Nanobody design against a BTB/POZ protein from Jimgerdemannia flammicorona

Target sequence: MINNITFNVNGRRWQTTRETVSNYPGTVLYRLINDPRFVGQELTINRDGDLFKYVLGFYRNKGVICVPPCVGGATVQNELVAYGFDGNKIVVTLENEHRLATVFLAP

Starting nanobody sequence: QVQLVESGGGLVQVGGSLRLSCVVSGSVSNLDLLGWYRQAPGKRREMVADIYRYGIEVYAGSVKGRFTISRDNAKKTSYLQMNNVKPEDTGVYYCRLWDGGDYWGQGTQVTVSS

Modelled complex:
């Protein structure tokens, strides 16, 4: 409740908490919420707003999400790299039975 | 020493277009975050646009859809394309670089006339 944060991603609004975003320092979202120069400004991120669900989920689940085949694990991996996650540490595996992709951050 | 030099400022009519450039010189290991800020007389300096190393662009709501930030890493240059300018866009525009330290240019004046 306290420190609720809203990101505007190309017109789509997503709510989260400062705690969630703070799980991964150095990433774009972390830098946005911690830059005092942005206080009081309405900011818009120029990325796919529907894909942001997976980016935000990656923060919430501490580096693990499942991605349906219609979206694709590689698509979400590319989005995570854009938001400042280390691409060398992102692993995409396919779930055989349901063709879901698990995207996770390797240690 | 790192230096940022803005160019392209000047007088522009309402509804017109202007392109600002910022060239980064000196010893810099990477161009992590490049940005544009502006300051009108008697007001605080405000963010206009940022572009991150891997291409994320972030805009102030007041300029979204009218301004576009871009970068050319080979030339160590950022650009701000200002379209459909309005009187409230008048101010001094500053280039910003963040690469583990924060660097600012000297500013270039943009004046929007009717």
């Amino acid at each position: 409740m306290i420190n609720n944060i809203t990101f505007n991603v190309n017109g789509r609004r997503w709510q989260t908490t400062r705690e969630t975003v703070s799980n991964y320092p150095g990433t774009v979202l972390y830098r946005l919420i911690n830059d005092p120069r942005f206080v009081g400004q309405e900011l818009t991120i120029n990325r796919d707003g529907d894909l942001f669900k997976y980016v935000l989920g990656f923060y919430r689940n501490k580096g693990v999400i499942c991605v349906p085949p219609c979206v694709g694990g590689a698509t979400v991996q590319n989005e995570l790299v854009a938001y400042g996650f280390d691409g060398n540490k992102i692993v995409v595996t396919l779930e055989n039975e349901h063709r879901l992709a698990t995207v996770f951050l390797a240690p | 020493q790192v230096q940022l030099v803005e160019s392209g400022g000047g007088l522009v009519q309402v509804g017109g277009s202007l392109r600002l450039s910022c060239v980064v010189s000196g010893s810099v290991s990477n161009l992590d975050l490049l940005g544009w800020y502006r300051q009108a007389p008697g007001k605080r300096r405000e963010m206009v646009a940022d572009i991150y190393r891997y291409g994320i662009e972030v805009y102030a709501g007041s300029v979204k859809g009218r301004f576009t930030i871009s970068r050319d890493n080979a030339k160590k240059t950022s650009y701000l394309q200002m379209n459909n300018v309005k009187p409230e866009d008048t101010g001094v525009y500053y280039c910003r670089l963040w690469d583990g330290g924060d660097y600012w240019g000297q500013g270039t004046q943009v004046t929007v006339s009717s």

The site on the target combines helical residues (V28, R31, L32, R37, F38, V81, A82, Y83), a strand (L43 to I45) and nearby loops. The nanobody's CDR2 meets the hydrophobic helix faces and forms backbone hydrogen bonds with target T44 and N46. Nanobody D32, R96 and D102 make salt bridges with target R31, D35 and R37, respectively.

All structures and outcomes here are model predictions, not experimental results. Numbering is sequential along each chain, without an antibody scheme. Every replacement is in the nanobody, and target residues are marked as such. Each candidate is built on and compared with the baseline, the best design so far.

1. Problem: What happens with V28I in CDR1 and Y52F + Y54A + V58F in CDR2? Solution: The modelled interface deteriorates sharply, and the baseline stays. The nanobody cannot be placed reliably, so its new contacts are unknown. V58 normally rests against target L32 and L43, where a phenyl ring may be too bulky, but any of the replacements could contribute.

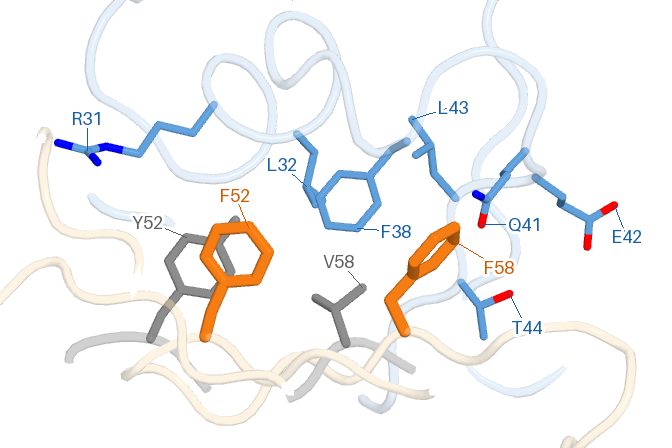
V58F and Y52F near target R31, L32, F38 and L43, with old side chains gray, new ones orange and target residues blue. In every panel, a dashed line is a polar contact in that particular model; the text counts only contacts that most of the models share.

2. Problem: How does L33F + D50Q + Y59A + R96Y, spanning all three CDRs, fare? Solution: The modelled interface deteriorates greatly. F33 reaches target V28 and R31, and Y96 hydrogen-bonds to that arginine, but the salt bridges from positions 32 and 96 disappear. A59 keeps the backbone bond to target T44 while losing the ring's contact with target N46. These losses plausibly outweigh the gains.

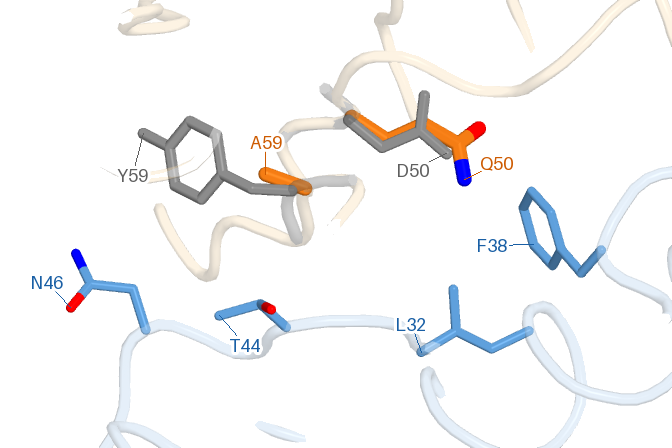
Y59A and D50Q with target F38, T44 and N46.

3. Problem: What follows from L33I in CDR1 with Y52F in CDR2? Solution: The modelled interface improves, and this candidate becomes the baseline. F52 keeps the tyrosine's contacts with target V28 and R31 and adds target L32 and F38, while I33, like leucine, only grazes target R31. Removing the hydroxyl probably suits this hydrophobic patch, although the replacements are not tested separately.

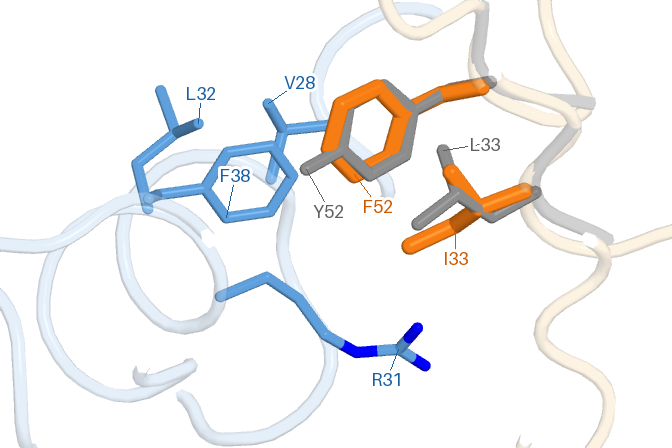
Y52F and L33I beside target V28, R31, L32 and F38.

4. Problem: Two CDR2 tyrosines become small and polar in Y54N + Y59S. What results? Solution: The modelled interface deteriorates. N54 hydrogen-bonds to the backbone of target A82 and S59 to target N46, each in place of ring packing. R96 also loses its salt bridge to target D35. The new hydrogen bonds seem a poor exchange for the surface the rings cover.

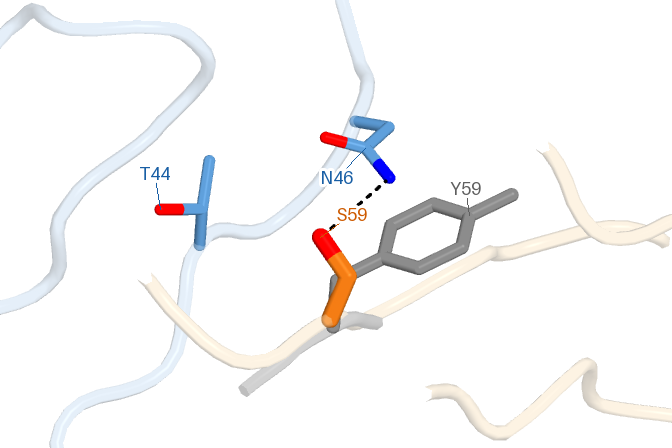
Y59S next to target T44 and N46.

5. Problem: What does D50G + Y59D do in CDR2? Solution: This pair makes the modelled interface deteriorate. Glycine gives up the contact with target F38. D59 hydrogen-bonds to target N46, but E57 loses a hydrogen bond to that same residue, and framework G61 loses its backbone bond to target E42. The pairing along the target strand appears to loosen.

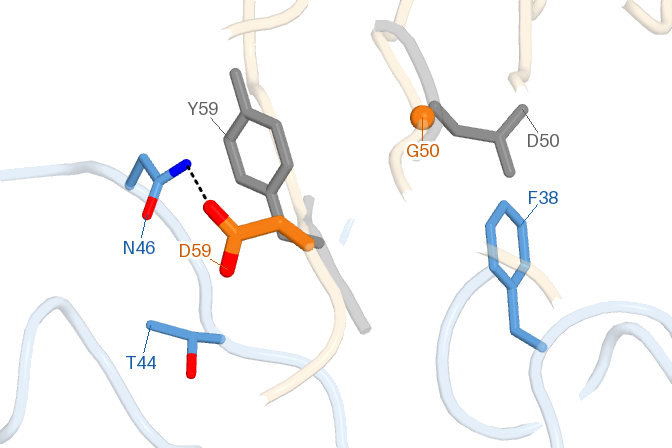
Y59D and D50G with target F38, T44 and N46.

6. Problem: How does the CDR2 pair Y54K + V58T compare with the baseline? Solution: The modelled interface deteriorates severely, with no dependable placement of the nanobody. Threonine resembles valine in shape but would bring a hydroxyl against target L32 and L43. Lysine would put a charge where the ring meets target A82. Either could be costly.

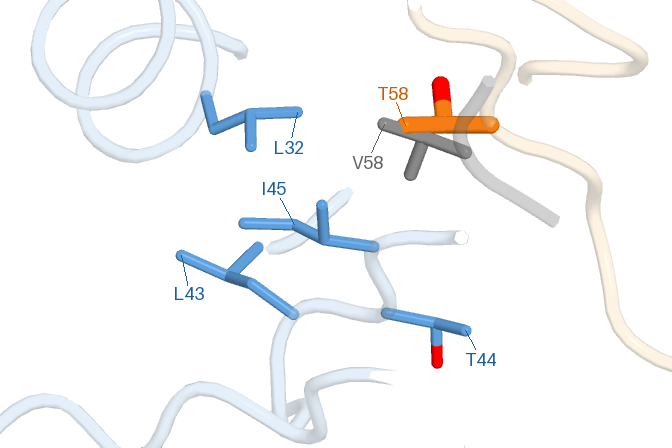
V58T among target L32, L43, T44 and I45.

7. Problem: What is the effect of D32A + F52V + V58Q + W98E across the CDRs? Solution: A large deterioration of the modelled interface follows, and the binding geometry is unresolved. The replacements remove the aspartate and both rings that meet target R31, and make position 58 polar beside target leucines. Their individual effects cannot be separated.

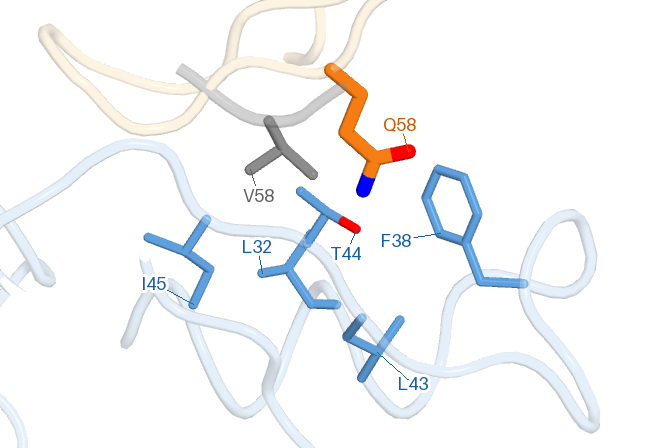
V58Q near target L32, F38, L43 and I45.

8. Problem: How does D32E + Y54S + E57P + D102N turn out? Solution: The modelled interface deteriorates steeply, and no trustworthy arrangement emerges. Proline lacks an amide hydrogen, so it may disrupt the backbone pairing of position 57 with target N46. Asparagine at 102 also lacks the charge needed for the salt bridge to target R37.

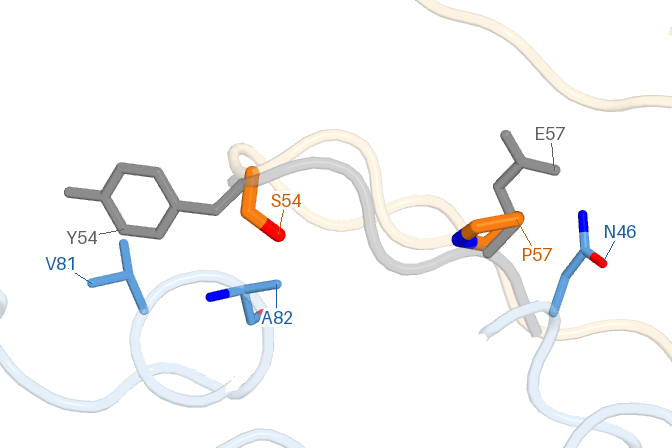
E57P and Y54S, laid onto the earlier design's pose, with target N46, V81 and A82.

9. Problem: What comes of I33E + E57L + W98Q + D102E? Solution: Here the modelled interface deteriorates. E33 forms a salt bridge with target R31, but D32 loses its own, and Q98 only brushes the arginine that tryptophan lay against. L57 keeps the backbone bond to target N46 without the additional hydrogen bond, while E102 preserves the bridge to target R37. The added acid seems merely to relocate an existing interaction.

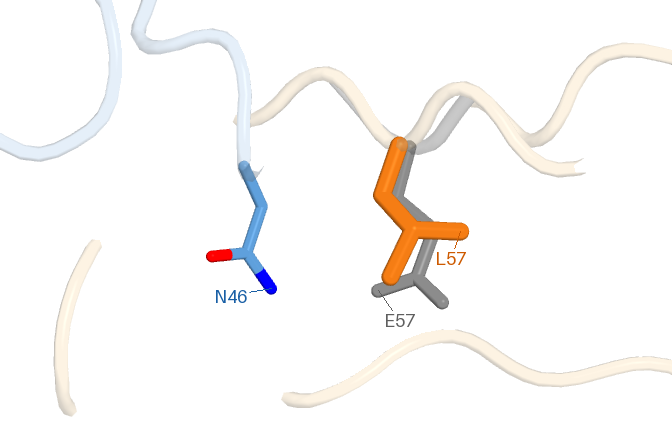
E57L beside target N46.

10. Problem: What happens when Y54M + E57T in CDR2 joins W98Y + D102W in CDR3? Solution: The modelled interface deteriorates markedly. T57 retains the hydrogen bonding to target N46, but W102 forfeits the salt bridge to target R37. M54 and Y98 make only glancing contact, and D50 and F52 both lose target F38. D50 also lies near target D35, where like charges probably repel.

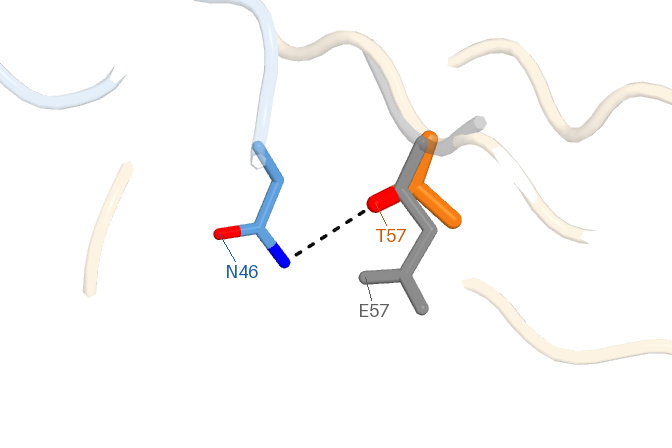
E57T beside target N46.

11. Problem: How does N30R + L31M + I33L in CDR1 fare alongside Y54G in CDR2? Solution: The result is a deterioration of the modelled interface. Positions 30 and 31 make no lasting target contact before or after, and position 33 still just skims target R31. G54 largely loses target A82, and F52 loses target F38. The missing ring at 54 is a plausible cause, though it is not isolated.

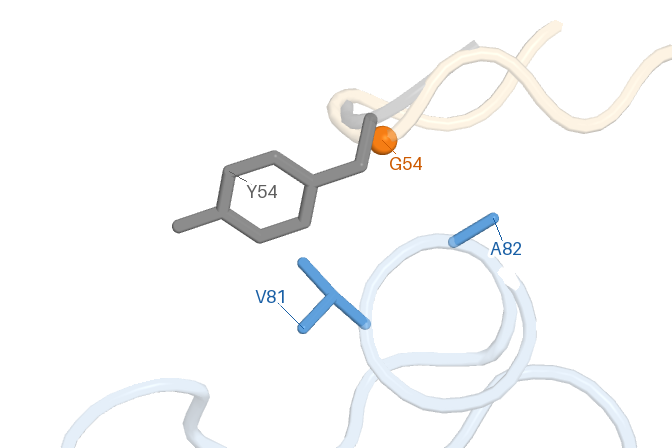
Y54G opposite target V81 and A82.

12. Problem: One CDR2 side chain grows and another shrinks in F52W + I56V. What follows? Solution: The modelled interface deteriorates. V56 keeps isoleucine's partners, target V28, R47, A82 and Y83. W52 gains target T27 but loses target L32 and F38, suggesting that the larger ring sits less well in the hydrophobic patch.

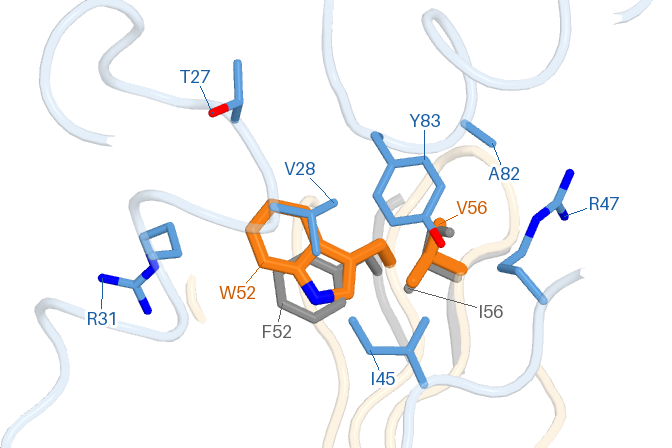
I56V and F52W with target T27, V28, R31, R47, A82 and Y83.

13. Problem: What do D50V in CDR2 and D102E in CDR3 do together? Solution: They improve the modelled interface and are carried forward in a new baseline. V50 meets target F38 as aspartate did, but without a charge against the aromatic ring, which probably suits it better. E102 maintains the salt bridge to target R37. Elsewhere, V58 gains target I45 and framework K64 gains target N46.

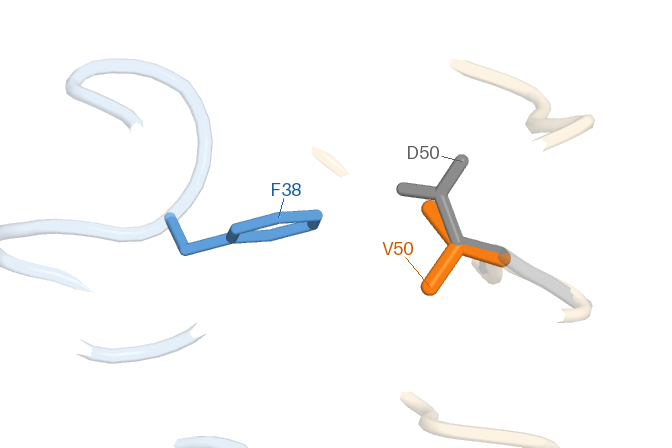
D50V next to target F38.

14. Problem: What is the outcome of D32P + F52L + Y54L + I56L in CDR1 and CDR2? Solution: The modelled interface deteriorates substantially. Proline removes the salt bridge to target R31. L52 keeps only target V28, L56 loses target V28 and A82, and L54 hardly reaches target V81. Hydrophobic character alone seems insufficient here without the matching shapes.

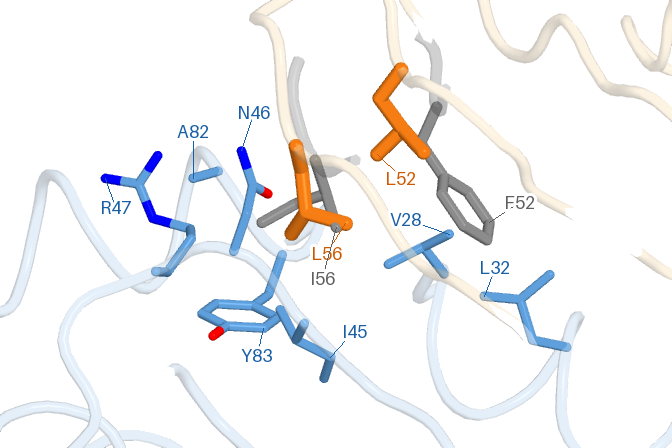
I56L and F52L near target V28, L32, R47, A82 and Y83.

15. Problem: How does D32W + F52V + I56A + V58I compare? Solution: The modelled interface deteriorates, and the nanobody shifts position. W32 trades the salt bridge to target R31 for contact with target G84. V52 and A56 cover less of the helices, although A56 gains a backbone bond to target A82. I58 picks up target V28 but loses target L43, while framework M47 and V50 leave target F38. The smaller side chains may allow this slippage.

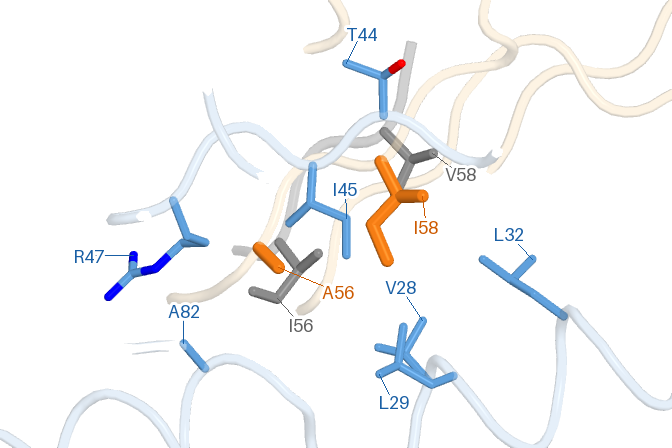
V58I and I56A with target V28, L32, I45, R47 and A82.

16. Problem: What do adjacent CDR2 leucines, I56L + E57L, produce? Solution: They cause a large deterioration in the modelled interface. L56 gains target I45 but loses target A82, and L57 cannot make glutamate's side-chain hydrogen bond to target N46. V58 loses target I45 and Y59 loses target N46, suggesting a disturbance along the whole segment.

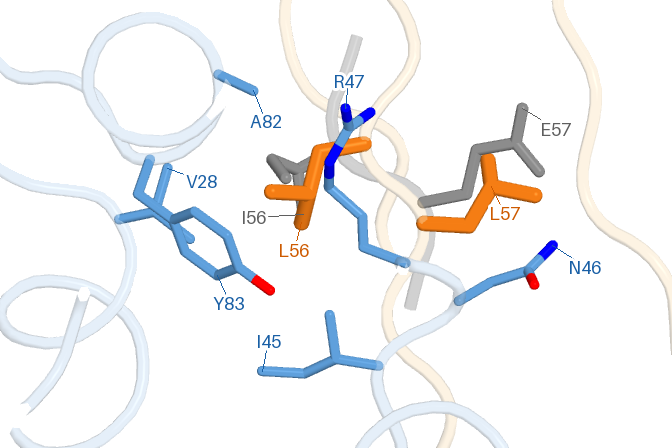
I56L and E57L near target V28, I45, N46, A82 and Y83.

17. Problem: How does F52V + Y54T + V58P + Y59N, all within CDR2, fare? Solution: The modelled interface deteriorates heavily, leaving the nanobody's placement uncertain. The aromatic rings at 52, 54 and 59 go at once. Proline also lands between the residues whose backbones bond to target N46 and T44, where it could distort the strand.

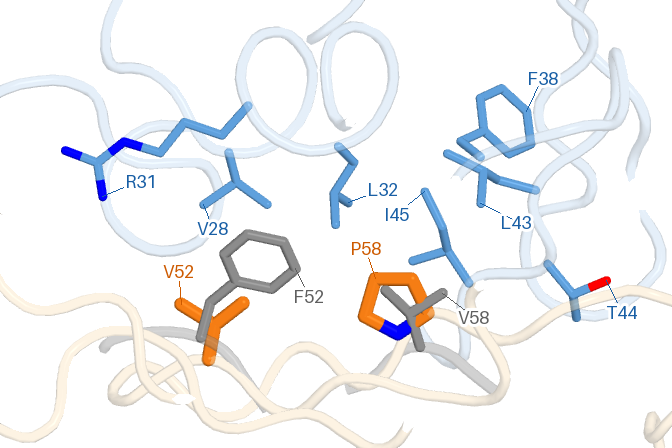
V58P and F52V with target V28, R31, L32, L43 and I45.

18. Problem: What results from L31M + I33L in CDR1 with Y54F + I56V in CDR2? Solution: The modelled interface improves, and the baseline takes all four replacements. F54 lies against target V81 and A82, which tyrosine only grazed in the preceding baseline. L33 now meets target F38, V56 keeps its partners, and M31 makes no lasting contact. The other three replacements also appear in candidates that deteriorate, so F54 is an appealing explanation, but the background differs too.

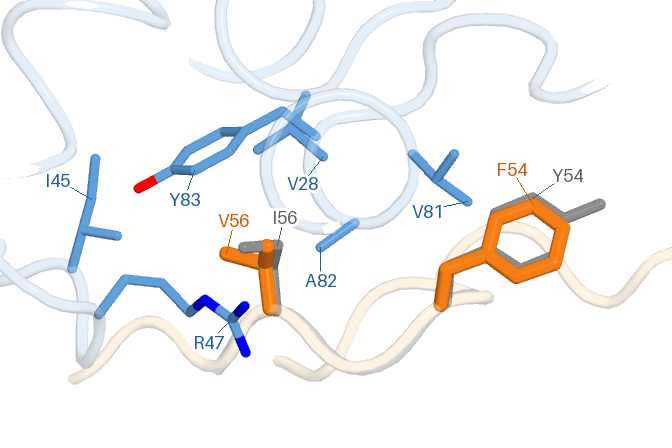
I56V and Y54F with target V28, R47, V81, A82 and Y83.

Candidate 18 is the best design overall, with a confidently predicted interface that improves greatly on the start. It carries L31M + D50V + Y52F + Y54F + I56V + D102E, and position 33 has returned to leucine.

Final nanobody sequence: QVQLVESGGGLVQVGGSLRLSCVVSGSVSNMDLLGWYRQAPGKRREMVAVIFRFGVEVYAGSVKGRFTISRDNAKKTSYLQMNNVKPEDTGVYYCRLWDGGEYWGQGTQVTVSS

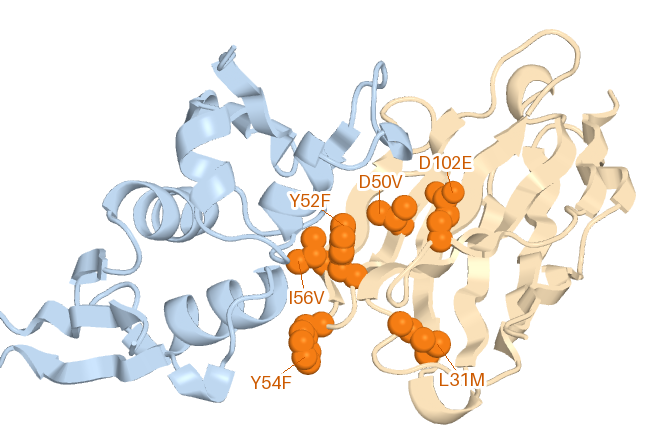
The final complex, with the target pale blue, the nanobody pale orange and side chains that differ from the start as orange spheres.

For this target, the predictions favor a closely fitted, largely hydrophobic CDR2, with the caution that replacements are only tested in groups. Phenylalanine suits position 52, against target V28, R31 and L32, and position 54, against target V81 and A82. Position 56 favors valine or isoleucine among target V28, R47, A82 and Y83. Valine suits position 58, against target L32, L43 and I45, and every candidate replacing it deteriorates. Nonpolar L33, M47 and V50 cover target F38.

Around this core, the predictions favor keeping the backbone bonds from positions 57, 59 and 61 to target N46, T44 and E42, with a hydrogen-bonding side chain at 57 and tyrosine at 59. They also favor matched charges: D32 for target R31, R96 for target D35 and an acid at 102 for target R37. The features to avoid are proline in the pairing strand, polar or bulky residues at 58, leucine at 56, loss of the rings at 52, 54 and 59, and giving up a salt bridge for a hydrophobic side chain.